# A minibinder for CheD, one side chain at a time

Our target is the probable chemoreceptor glutamine deamidase CheD from *Desulfocurvibacter africanus*.

Target sequence: MPRIRTDGHPAGQCSSSGSVGSGPRVQGEVVILGVGAFGVTPRQNGSLRTLALGSCVALILHHRERAFAGMVHIALPDSAINPARAIELPGYFVNTGVEALMRAMAKFADDLPVGLTACLVGGANVLKAGSLFNIGEKNVAALRKELSRRRFTTLMEDVGGTISRSVQVDAATGCVLITSPGRESWEVRP

Starting binder: SALRVARRPVEEYVDMERAGDAGTQDSVARGRSLYILLEALADSDDPRDREVQRRALAALERLLAQ

The two are predicted to dock like this:
Amino acid sequence: MPRIRTDGHPAGQCSSSGSVGSGPRVQGEVVILGVGAFGVTPRQNGSLRTLALGSCVALILHHRERAFAGMVHIALPDSAINPARAIELPGYFVNTGVEALMRAMAKFADDLPVGLTACLVGGANVLKAGSLFNIGEKNVAALRKELSRRRFTTLMEDVGGTISRSVQVDAATGCVLITSPGRESWEVRP
Amino acid sequence: SALRVARRPVEEYVDMERAGDAGTQDSVARGRSLYILLEALADSDDPRDREVQRRALAALERLLAQ
């Protein structure tokens, strides 16, 4: 006896529409971080992106084993110059931004920074006049010092020069992809 | 000071969310970076920092005039 219970239309599975035509990977949500913002992707999705890095530096953290990533878009080395802004936007400064990002990452794994890869992107020279007070260089130096103090052992960099950079990290793979006007996109390499 | 007069246009660059357009990305990155440099030097009495401020302000004026 066949079942008669058909109401004339297939029951829709309205989930997973983002996996169209793809292999086994499901594309997750892309979260865009502004200046002084930080975030951590959930497991199993998505990406973090920040745009238009000049002298600013993105710090990107990736935990390969657990497949999650964090990012902070940093503008200046030290919150002492503007403590009120550091309260409103802890990610605006290296010292408060690294602390805030690490605290957020710690919700997803124990014993950090064990298992993390760090990546720095940005830190360009806005005046193109050599090393005369280069904020980008100061940001990179402060980040290197802070990461060393916290005992990070793996650090990748794509910093300096005079180009602008936009960057995205994929939480599943840890791929760090950079775009810049007039260039093909490229990945940060070890 | 000249730093106060320049603040408002530079803050508009800091708040911009349009950096995805390739033609806009360079302008946003530069304007934002010049603002941040001026912020870092706002209270310095060092003559070398004053020269950097002058150049940053001139660059920002050219950017805003385009």

Every structure and every effect on binding we discuss is a computed prediction, not a measurement.

## Helix 2 and the loop beyond it

We begin with Ala40Tyr, in the binder's second helix, where the alanine rests against target Phe133. Predicted affinity increases. The tyrosine keeps that contact and also reaches target Leu76, Ile81, Ile135 and Lys138, while binder Asp49 joins in against Phe133. The ring probably covers a largely nonpolar patch that a methyl group cannot span. This mutant becomes the parent, the design we build on and compare against.

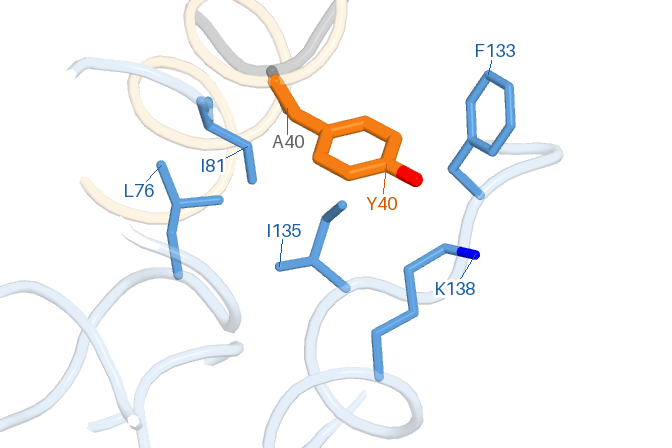
Ala40Tyr, with the old side chain in gray, the new one in orange, and target Leu76, Ile81, Phe133, Ile135 and Lys138 in blue. Dashes in these pictures mark polar contacts in a single prediction; the discussion ignores those that don't recur across predictions.

On the same helix, consider Arg30Tyr. The arginine only grazes target Val126, Leu127 and Lys128. Predicted binding is far weaker, and the mutant cannot be placed on the target with confidence. Such light contacts do not explain so large a loss.

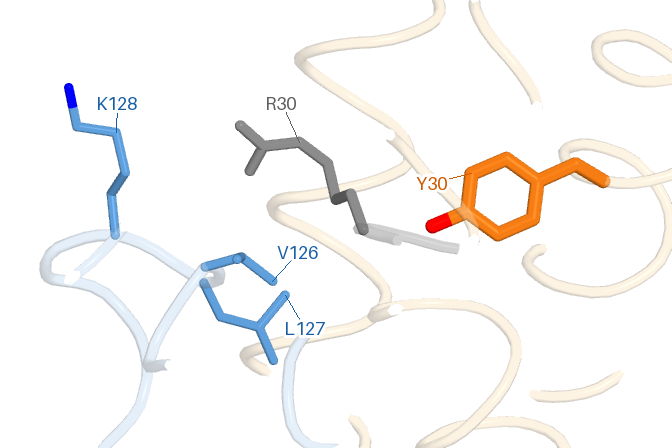
Arg30Tyr laid onto the parent's pose, beside target Val126, Leu127 and Lys128.

Asp43His takes us into the following loop, where the aspartate has no lasting contact with the target. This mutant is a poorer predicted binder. The histidine settles against target Ile81, and binder Arg30 against target Val126, so added contacts evidently need not mean improvement.

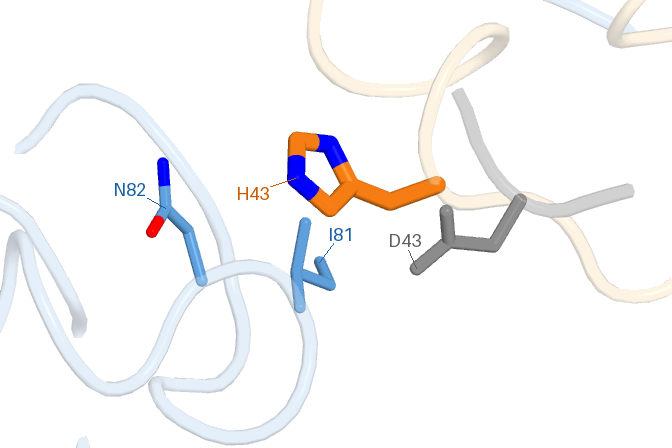
Asp43His, with target Ile81 and Asn82.

## The target-facing side of helix 2

Now take Leu34Arg, which replaces a leucine lying against target Leu127. Predicted affinity decreases sharply. The arginine merely brushes Leu127, and the binder shifts on the target. A charged group is probably a poor substitute in a contact between two leucines.

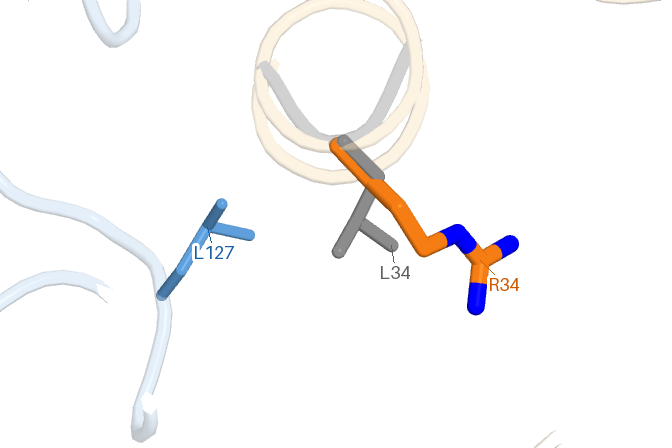
Leu34Arg, next to target Leu127.

Leu37Arg makes the same replacement a turn further along, where the leucine sits against target Phe133 and Ile135. The result is a much poorer predicted binder. The arginine only skims target Asn125, Leu127, Ser131, Phe133 and Ile135. The binder moves, and its Tyr35 and Glu39 lose their hydrogen bonds to target Arg85 and Asn82, respectively. The likely problem is that this greasy surface cannot repay the cost of stripping water from a charge.

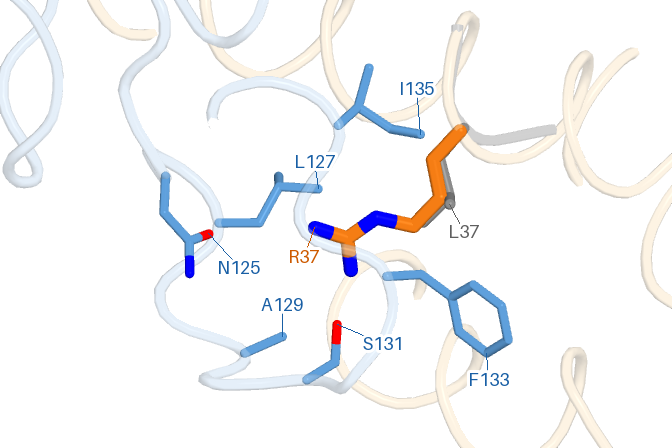
Leu37Arg among target Asn125, Leu127, Ala129, Ser131, Phe133 and Ile135.

What about Leu41Ala? This leucine also leans on target Phe133. The replacement is predicted to be harmful. Alanine makes no consistent contact, although binder Arg30 gains one with target Val126. We can infer that position 41 needs some length to reach the aromatic ring.

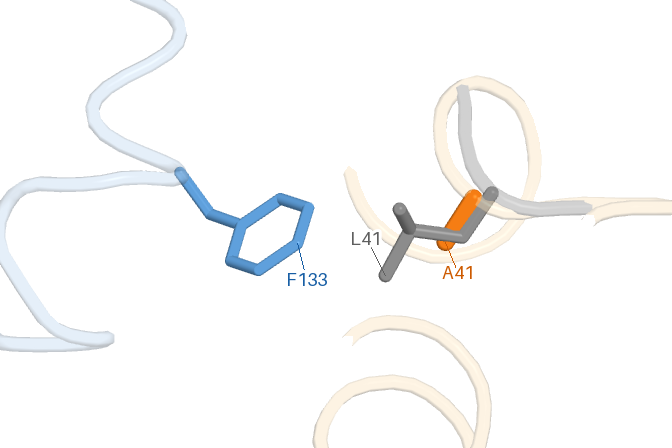
Leu41Ala, with target Phe133.

Ala29Ile enlarges a side chain that nestles against target Ala52. Here predicted binding is much weaker. Isoleucine touches target Ala52, Val126 and Ser164, but binder Gln25 loses its contact with Ala52 and its hydrogen bonds to target Ser164 and Ser166. The branched side chain may wedge apart surfaces that alanine lets come close.

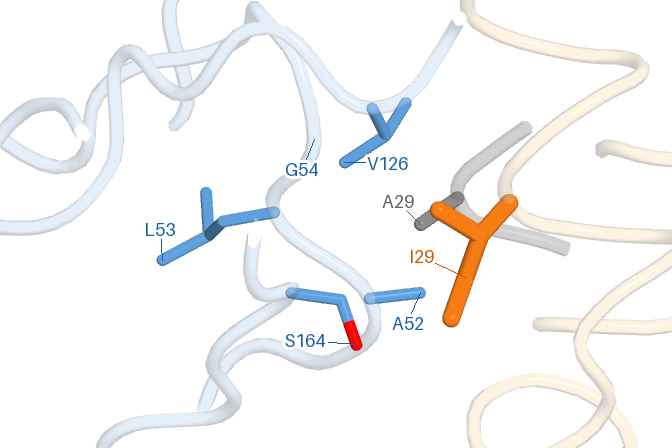
Ala29Ile amid target Ala52, Leu53, Gly54, Val126 and Ser164.

With Tyr40Ile we return to the ring that spans target Leu76, Ile81, Phe133, Ile135 and Lys138. We see a large decrease in predicted affinity. Isoleucine finds no stable partner, the binder changes position, and its Glu39 loses the hydrogen bond to target Asn82. Being nonpolar is apparently not enough: tyrosine's reach and flat shape probably set it above both alanine and isoleucine.

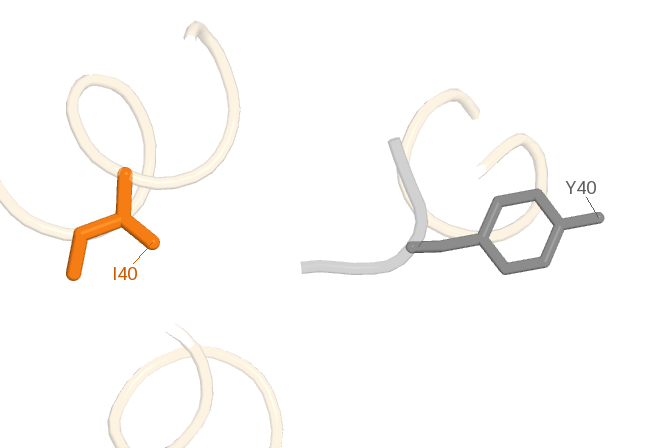
Tyr40Ile, with the parent laid onto the mutant's pose and no target residue near enough to draw.

Next is Gln25Ile. The glutamine lies against target Ala52 and Pro181, and hydrogen bonds to Ser164, Ser166 and the backbone of Thr179. Predicted affinity is about the same, and we keep the parent. Isoleucine retains the packing without the hydrogen bonds. Perhaps those bonds bring little net gain over bonds to water, which also cautions us against blaming the Ala29Ile result on their loss alone.

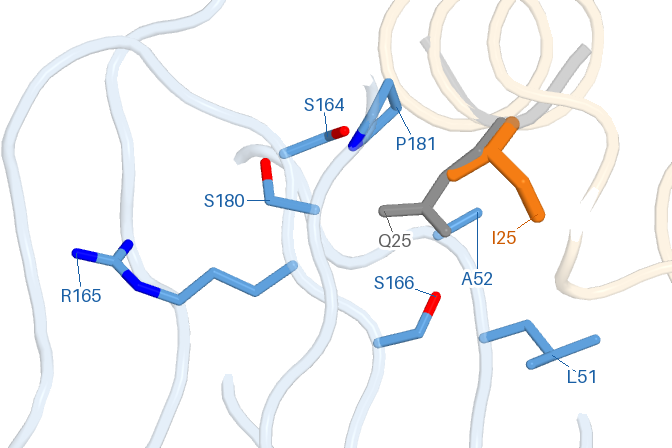
Gln25Ile, with target Leu51, Ala52, Ser164, Arg165, Ser166, Ser180 and Pro181.

Ile36His puts a polar ring where isoleucine meets target Ala75 and Leu76. It is predicted to be harmless but no real help, so it is not carried forward. Histidine keeps those contacts and adds packing and a hydrogen bond with target Tyr92, while binder Tyr40 reaches target Pro77. However, binder Tyr35 and Glu39 give up their hydrogen bonds to target Arg85 and Asn82. The gains and losses may simply cancel.

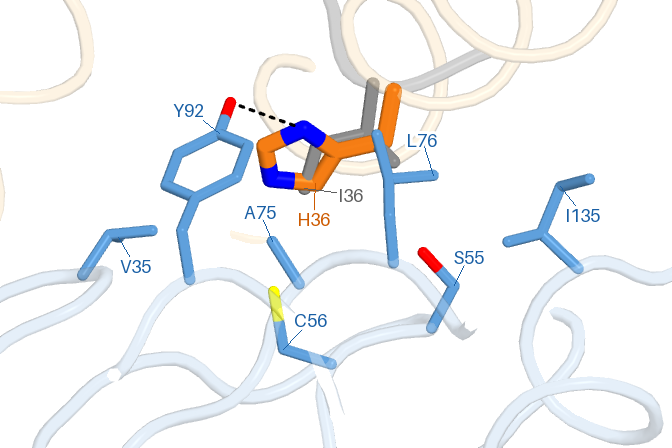
Ile36His, with target residues including Ala75, Leu76 and Tyr92.

## The flanking helices and the rim

In the binder's third helix, Gln53His replaces a residue with no regular partner on the target. Predicted binding is weaker. Histidine has no partner either, but contacts change elsewhere: binder Val5, Pro9 and Arg30 meet target Phe133, Leu127 and Val126, respectively, while binder Tyr40 lets go of Phe133. Any cause is probably indirect.

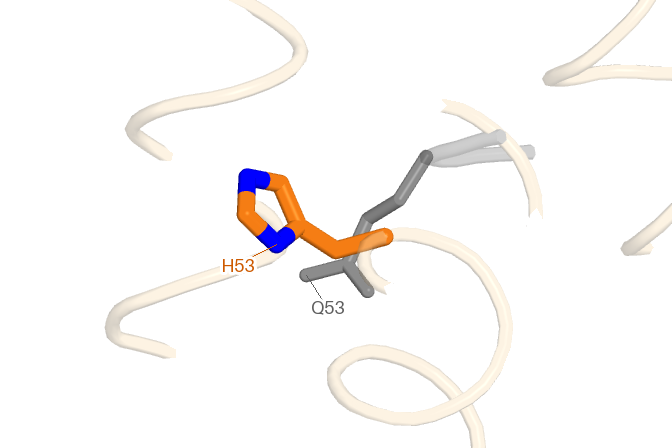
Gln53His, with no target residue close enough to show.

Over in helix 1, Glu12Arg reverses the charge of a residue that makes no sustained contact with the target. This mutant is a better predicted binder. The arginine also stays free of the target, while binder Glu39 now packs against target Arg85 and binder Tyr35 loses its hydrogen bond to that residue. Longer-range electrostatics might contribute, but the contacts give no clear explanation. This becomes the parent, carrying both Tyr40 and Arg12.

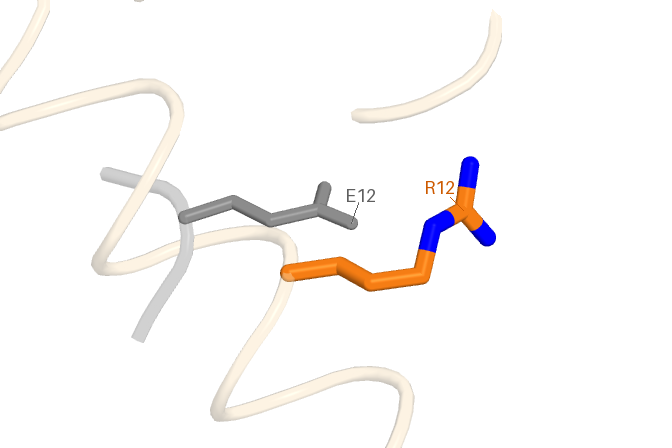
Glu12Arg, with the previous parent laid onto the new pose and no target residue within drawing range.

On this parent we revisit Arg30Tyr, with the arginine lightly touching target Val126 and Leu127. The replacement is predicted to be very harmful, and again no reliable pose emerges. Arginine's charge or flexibility may matter, or the ring may fit badly; we cannot tell which.

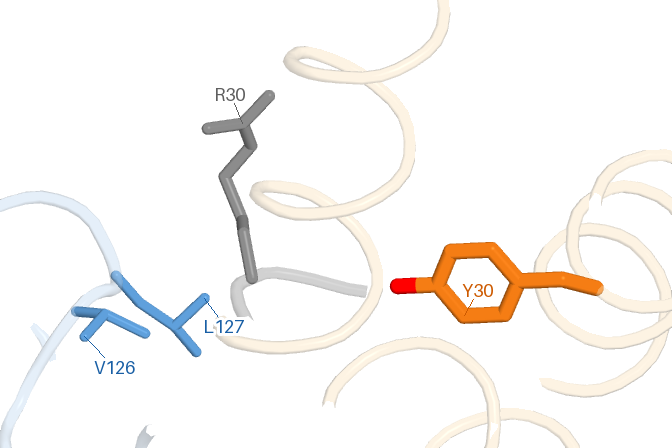
Arg30Tyr superimposed on the parent's pose, near target Val126 and Leu127.

Glu17Arg is another charge reversal in helix 1, this time at a glutamate that touches and hydrogen bonds to target Thr6. Predicted affinity decreases. Arginine does not hold on to the target, and binder Glu39 stops packing against target Arg85. Losing a hydrogen bond acceptor for Thr6 is a plausible cause.

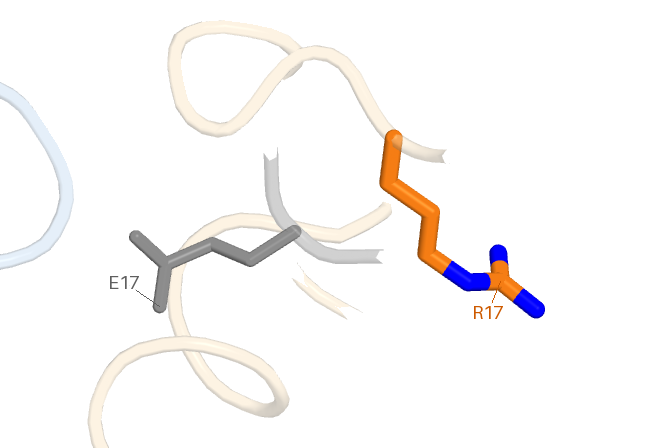
Glu17Arg, with the parent placed on the mutant's pose and no target residue near enough to appear.

We also repeat Asp43His, the loop aspartate still lacking a firm target contact. This time predicted binding is essentially unchanged, and the parent stays. Histidine just grazes target Ile81, and binder Gly23 gains a backbone-to-backbone hydrogen bond with target Ile4. In neither parent does approaching Ile81 from this loop appear to pay.

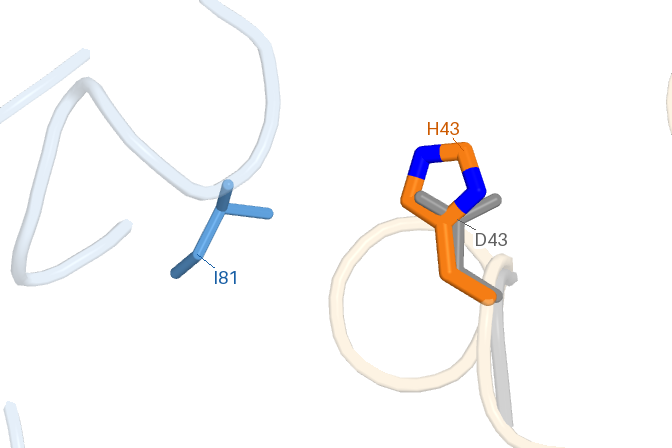
Asp43His, beside target Ile81.

Back in helix 1, Pro9Ile replaces a proline that does not consistently touch the target. We get a poorer predicted binder. Isoleucine is no more engaged; elsewhere, binder Arg32 meets target Cys56 and binder Glu39 loses its packing against target Arg85. Proline might help set the local backbone shape, but the contacts leave the cause open.

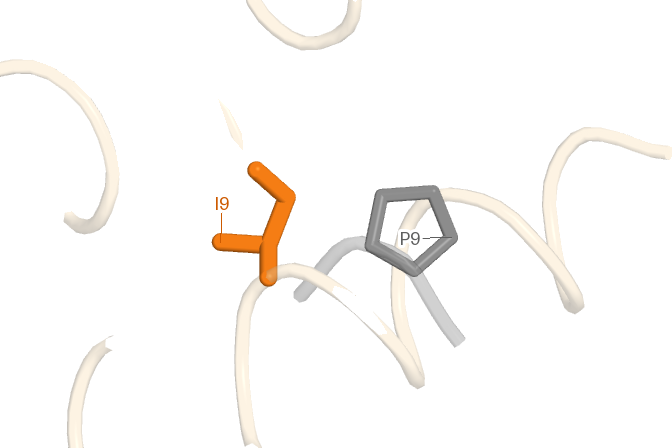
Pro9Ile, with the parent overlaid on the mutant's pose and no target residue close enough to draw.

## The whole interface

The best design overall combines Ala40Tyr and Glu12Arg. Its predicted binding is far stronger than that of the starting design, and its interface is modelled with confidence.

Final binder: SALRVARRPVERYVDMERAGDAGTQDSVARGRSLYILLEYLADSDDPRDREVQRRALAALERLLAQ

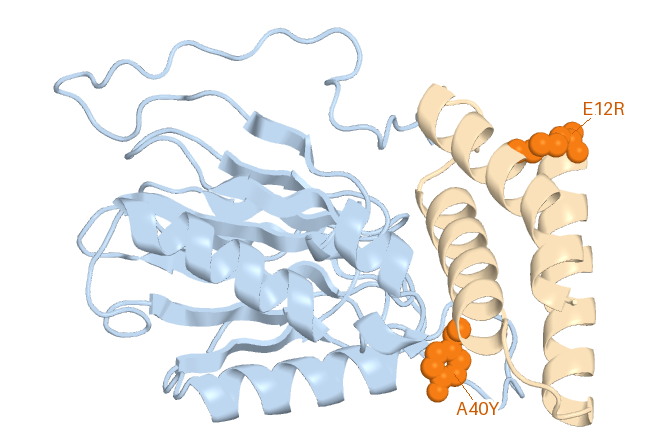
The final complex, with the target pale blue, the binder pale orange, and the side chains from Glu12Arg and Ala40Tyr as orange spheres.

So what does CheD want? The predictions favor a helix with a well-fitted nonpolar face: tyrosine at binder position 40, reaching across target Leu76, Ile81, Phe133 and Ile135, and leucines at 34, 37 and 41 against the patch formed by target Leu127, Phe133 and Ile135. They also favor a small residue at 29, opposite target Ala52, and keeping arginine at 30. Positions 25 and 36 are more forgiving, accepting isoleucine and histidine, respectively.

Around this core, binder Arg32 and Ser33 hydrogen bond to the target's backbone, and binder Glu39 forms a salt bridge with target Arg85, although no mutant tests these positions. In helix 1, the predictions prefer glutamate at 17, facing target Thr6, and, for less obvious reasons, arginine at 12 and proline at 9.

They argue against arginine at 34 or 37, branched bulk at 29, tyrosine at 30, histidine at 53, and side chains too short to reach the target from 40 or 41.